# Editing a nanobody against YoeB

The target was the bacterial endoribonuclease YoeB: MELRWSKNALKDIEYWKKTDSTKVKRIKELINNIVDSPYEGIGKPEPLRFEWTGYWSRRINSEHRLIYKYNEQYIEIVSCRYHYGK

Starting nanobody, numbered sequentially along the chain: QVQLAESGGGLVQPGGSLRLSCSASGGSGRLDYMGWYRQAPGKQRELVASIINDGGESTNYADSVKGRFTISRDNVEKRVYLEMNNLKPEDTAVYYCNAMSLNSVYWGQGTQVTVSS

Here is the predicted structure of the unmutated complex.
Amino acid sequence: MELRWSKNALKDIEYWKKTDSTKVKRIKELINNIVDSPYEGIGKPEPLRFEWTGYWSRRINSEHRLIYKYNEQYIEIVSCRYHYGK
Amino acid sequence: QVQLAESGGGLVQPGGSLRLSCSASGGSGRLDYMGWYRQAPGKQRELVASIINDGGESTNYADSVKGRFTISRDNVEKRVYLEMNNLKPEDTAVYYCNAMSLNSVYWGQGTQVTVSS
Repeated sequence: MELRWSKNALKDIEYWKKTDSTKVKRIKELINNIVDSPYEGIGKPEPLRFEWTGYWSRRINSEHRLIYKYNEQYIEIVSCRYHYGK
Repeated sequence: QVQLAESGGGLVQPGGSLRLSCSASGGSGRLDYMGWYRQAPGKQRELVASIINDGGESTNYADSVKGRFTISRDNVEKRVYLEMNNLKPEDTAVYYCNAMSLNSVYWGQGTQVTVSS
């Protein structure tokens, strides 16, 4: 499964690598679960609406979300820090 | 492309021990995350143990295996191991090796572990 990171998502994962590796572990576990079950599973999967239709969120914790879009060829990772919509 | 190959599965009595091994071959990307997942019949694939290279070696374990299973890694040979002690019937599953680079997720084909008297 290919992973495609937006510029913002790359900044977010590098932030976590430097500041809190537990978030890196959680994000990777969420990605593994998305591969197996794109719209069900851990992290309370929820669809996004409006201009983000087709994108989903998973909870990293109470404050932070993994925002992604799945298709059979790749997972697009849009962000993995803060809430959708800021 | 990275290929993952598991070995070390088999049939063991309750209370017994097994050691799983996984080797990664091919590809040019760094594998920052390696781990073991398992899937019992009729259940979703679940994390067993993972190890990440973050300046040291950080490990994570499912609650059901803490104190009984140990993950370790050989970064030079790109191998990951799972030492399983005090095995229980509920540990029966197909065990999958897992690895991630920045741009890819990889899974092995799995090795069967059966714990039965």

All structures and binding effects described here were computed, and none were measured.

## CDR1 and the CDR3 loop

The first variant changed D to S at position 32 of the nanobody, and the predicted effect was strongly negative. D32 had only grazed target K17, whereas serine hydrogen-bonded to target K28 in a shifted pose. The acid may have helped position CDR1 beside these lysines. The starting design remained the baseline.

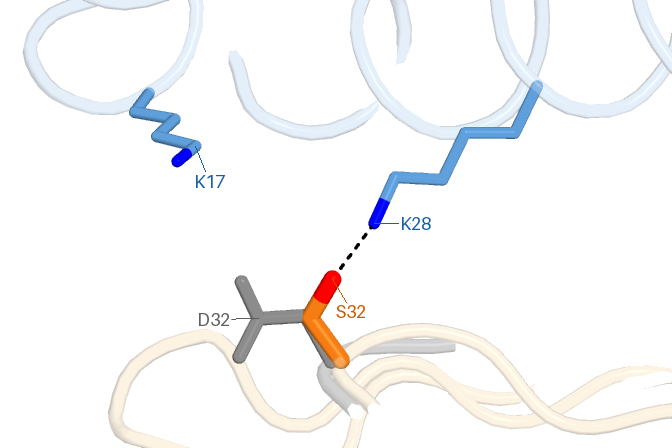
D to S at position 32 near K17 and K28, with the old side chain gray, the new one orange and target residues blue. Dashes in these pictures mark polar contacts in a single prediction; the text follows the consensus of the predictions, so the two can differ.

Combining S to N at position 101 with L to I at position 102 had a negative predicted effect. Residue 101 still brushed target L3, and residue 102 kept its contacts with target W5 and L10. Farther away, however, nanobody L47 and N60 lost touch with target E29. Neither edit was kept.

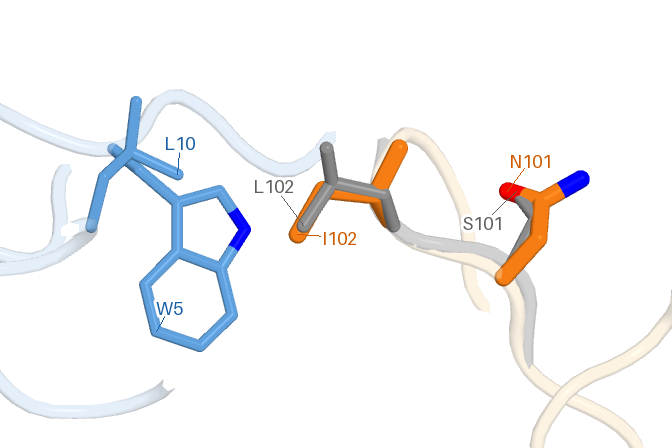
S to N at position 101 and L to I at position 102, with target W5 and L10.

## The target's helix and N-terminal strand

For I to L at position 52 with D to E at position 54, both in CDR2, the predicted effect was positive. Leucine preserved the packing against target V24 and K25 and also reached K28. The longer glutamate traded a hydrogen bond to target S21 for a salt bridge with K17. Either edit could have helped, and both entered the baseline.

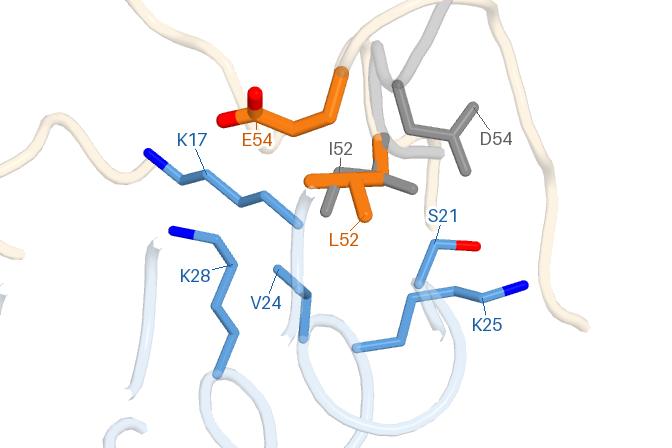
I to L at position 52 and D to E at position 54, with target K17, S21, V24, K25 and K28.

Tried alone, L to I at position 102 had a neutral predicted effect and was not adopted. Isoleucine retained the packing and backbone hydrogen bond with target W5, although framework R45 lost its packing against target D36. This tolerance suggested that the earlier setback involved N101, though the baseline had since changed.

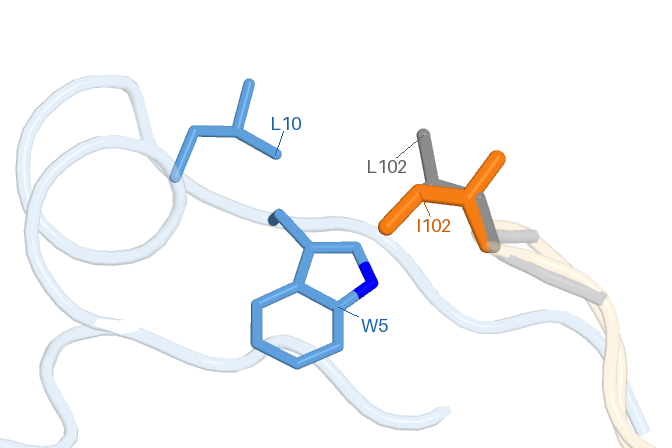
L to I at position 102, with target W5 and L10.

In CDR3, M to Q at position 100 and V to I at position 105 together produced a positive predicted effect. Methionine had rested against target K28, I31 and N32; glutamine's amide hydrogen-bonded to N32 and the K28 backbone. Isoleucine kept valine's backbone bond to target M1 and extended its packing from L3 and V35 to M1 and I31. The pair plausibly suited neighboring polar and hydrophobic surfaces, and became the baseline despite losing nanobody E54's salt bridge.

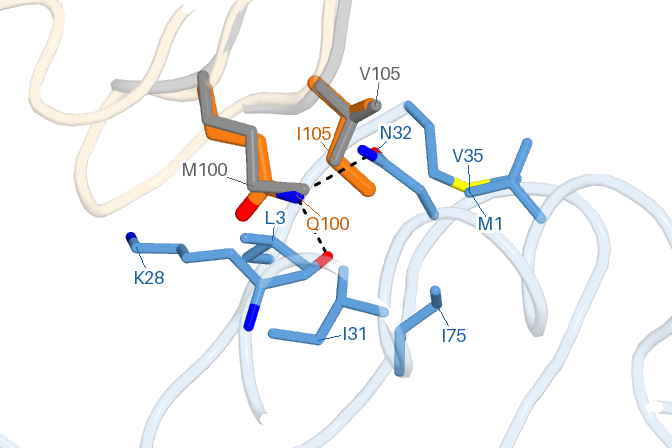
M to Q at position 100 and V to I at position 105, with target M1, L3, K28, I31, N32 and V35.

The predicted effect of L to K at position 102 plus N to T at position 103 was strongly negative. Nanobody L102 and N103 had made backbone bonds to target W5 and L3, but the variant could not be placed reliably. A charge beside hydrophobic W5 and L10 was a possible cause, though threonine may have contributed.

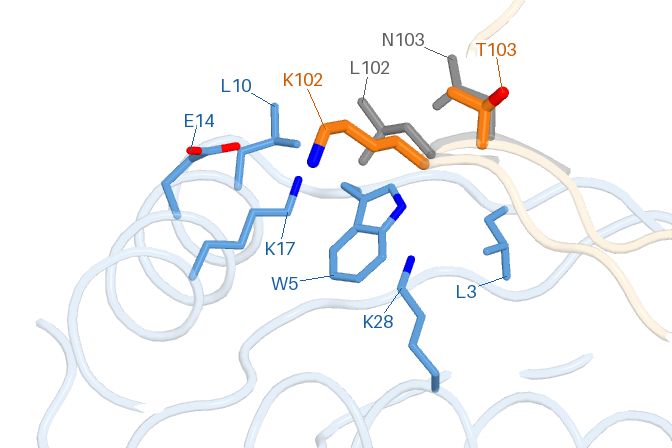
L to K at position 102 and N to T at position 103, overlaid on the baseline pose near target L3, W5 and L10.

## The loops around K17, K25 and K28

Changing D to F at position 32 also gave a strongly negative predicted effect. In this baseline, the aspartate formed a salt bridge with target K17, while phenylalanine found no lasting contact. Together with the serine variant, this pointed to a preference for negative charge here.

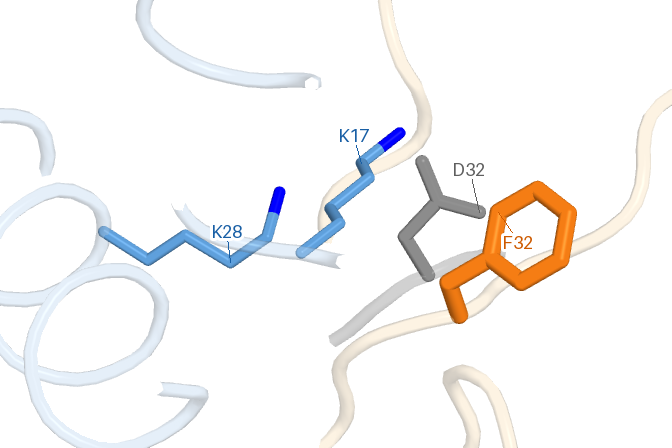
D to F at position 32, with target K17 and K28.

With Y to S at position 33 and Q to Y at position 100, the predicted effect was strongly negative. Both original side chains had lain against target K28, and no dependable pose emerged without them. Removing a ring at one site and adding bulk at the other may each have spoiled the fit.

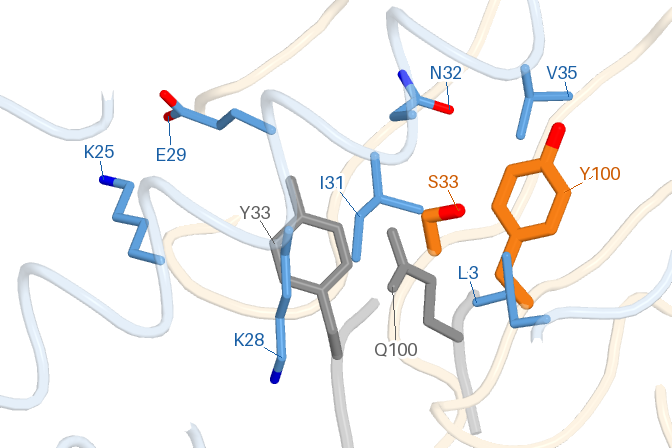
Y to S at position 33 and Q to Y at position 100, with target residues including K28, I31 and N32.

A negative predicted effect followed L to D at position 52 with N to T at position 103. Aspartate formed a salt bridge with target K28 but gave up leucine's packing against V24 and K25, while threonine kept the backbone bond to target L3. The charge pair may not have repaid the lost packing, though the edits were not separated.

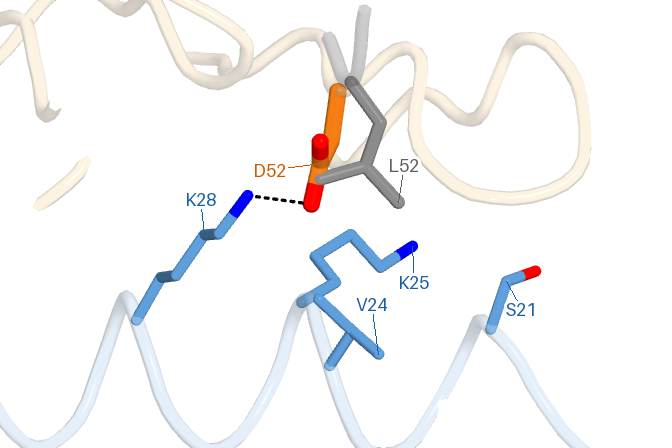
L to D at position 52, with target S21, V24, K25 and K28.

G to R at position 55 was neutral in its predicted effect. Glycine had made no persistent contact, and arginine only skimmed target K17 and K18, like-charged neighbors that presumably offered it little. The baseline kept glycine.

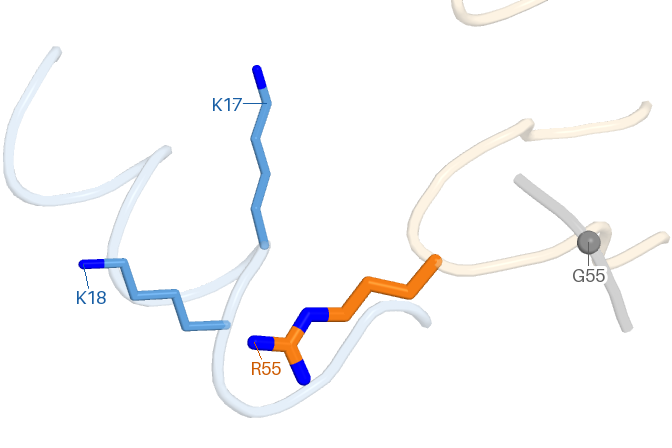
G to R at position 55 near target K17 and K18, with the old nanobody overlaid on the new pose.

Pairing Y to E at position 33 with N to Y at position 103 had a strongly negative predicted effect. Residue 33 still lay against target K28, and residue 103 still bonded to the L3 backbone, so the contacts did not explain the decline.

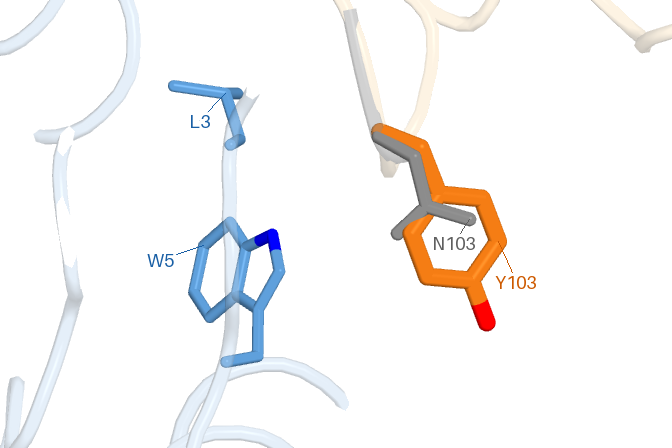
N to Y at position 103, with target L3 and W5.

## CDR2 beside S21 and K25

The predicted effect of S to D at position 58 was positive. Serine had scarcely reached target K25, whereas aspartate formed a salt bridge with it and a hydrogen bond to target S21. The carboxylate appeared to suit both neighbors without displacing useful packing, and it joined the baseline.

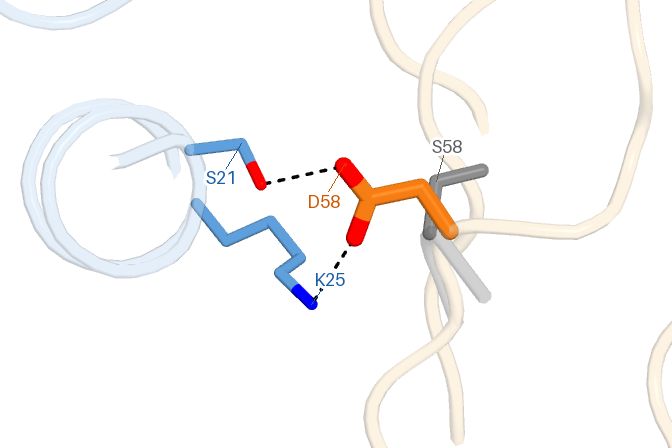
S to D at position 58, with target S21 and K25.

Y to P at position 33 with D to L at position 58 yielded a strongly negative predicted effect and no trustworthy pose. Leucine could not reproduce aspartate's polar bonds to target S21 and K25. Proline removed the ring that had met target K28 and may also have strained the backbone.

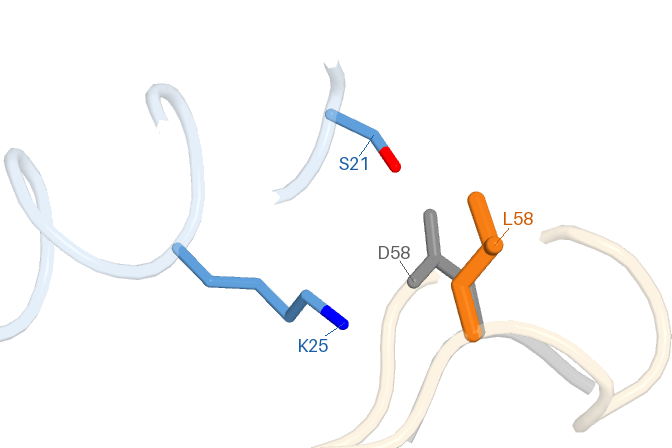
D to L at position 58, overlaid on the baseline pose with target S21 and K25.

For L to F at position 52, the predicted effect was negative. Phenylalanine kept the contacts with target V24 and K25 and added S21, while nanobody D58 gained packing against K25. These additions did not explain the result, although the rigid ring may have fitted less comfortably than leucine.

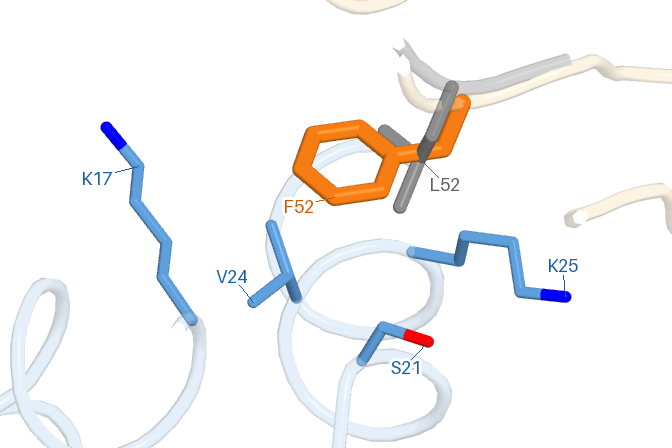
L to F at position 52, with target K17, S21, V24 and K25.

Reverting D to S at position 58 while changing S to D at position 104 made the predicted effect strongly negative, leaving the pose uncertain. The reversion removed the acid that had bonded to target S21 and K25. Because an earlier baseline had tolerated S58, suspicion also fell on the new charge at 104, where serine had lightly contacted hydrophobic target M1 and L3.

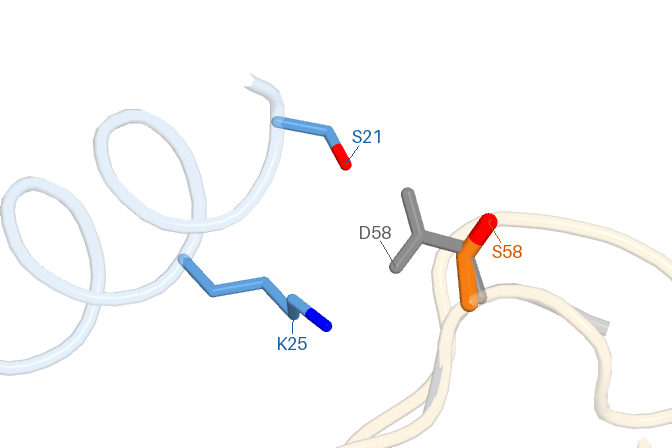
D to S at position 58, overlaid on the baseline pose with target S21 and K25.

## CDR3 beside N32 and W5

Q to L at position 100, together with N to T at position 103, had a strongly negative predicted effect. Leucine still touched target K28 but lost glutamine's hydrogen bonds to its backbone and to N32. Threonine preserved the backbone bond to target L3. The missing amide was a plausible cause, but threonine was never tested alone.

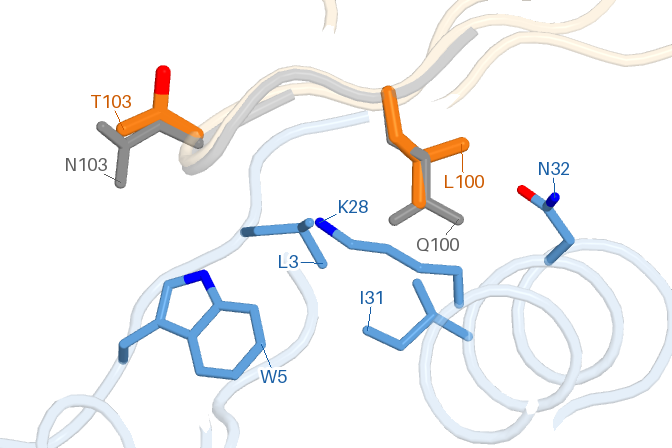
Q to L at position 100 and N to T at position 103, with target L3, W5, K28, I31 and N32.

The predicted effect of L to D at position 102 was strongly negative. Leucine had nestled against target W5 and L10, whereas the aspartate variant had no reliable placement. As in the lysine variant, a charge seemed ill suited to this hydrophobic patch.

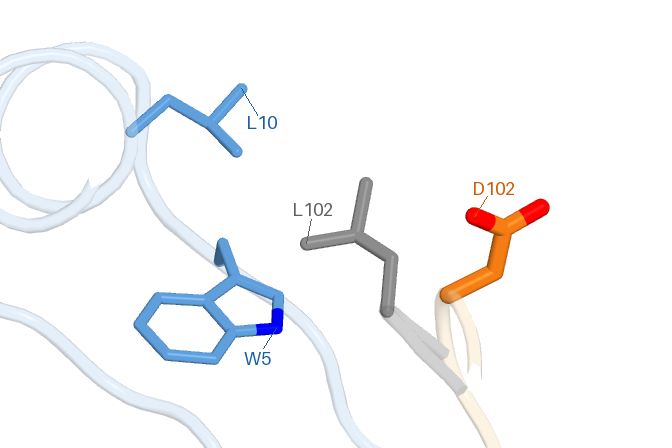
L to D at position 102, overlaid on the baseline pose with target W5 and L10.

## The whole interface

The best design carried I to L at position 52, D to E at 54, S to D at 58, M to Q at 100 and V to I at 105. Their combined predicted effect was strongly positive, with a confidently modelled interface.

Final sequence: QVQLAESGGGLVQPGGSLRLSCSASGGSGRLDYMGWYRQAPGKQRELVASILNEGGEDTNYADSVKGRFTISRDNVEKRVYLEMNNLKPEDTAVYYCNAQSLNSIYWGQGTQVTVSS

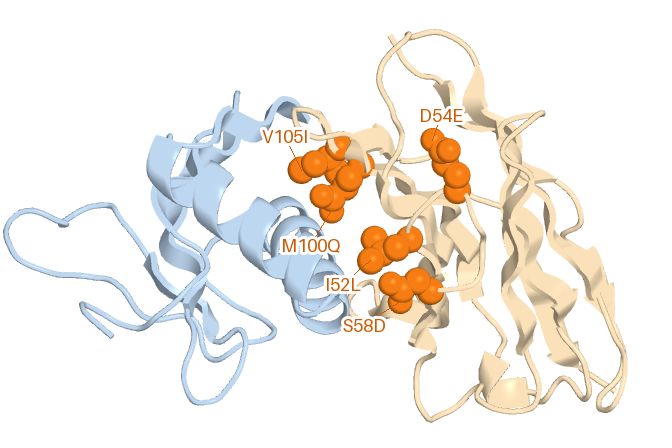
The final complex, with YoeB pale blue, the nanobody pale orange and the changed side chains as orange spheres.

Along the target's lysine-rich helix, the predictions favored acids at nanobody positions 32 and 58, facing K17 and K25. They also favored medium-sized aliphatic packing at 52 against V24 and K25, with Y33 and the Q100 amide beside K28. Nanobody Y37, N98, Q100 and W107 surrounded target N32, while R45 paired with target D36.

At the N-terminal strand, the favored arrangement was backbone bonding from positions 102, 103 and 105 to target W5, L3 and M1, with aliphatic side chains at 102 and 105. The predictions argued against charge at 102, losing the acid at 32 and an aromatic ring at 52. Replacing Y33, Q100 or N103 in the later baselines also fared poorly, though only paired edits tested those positions.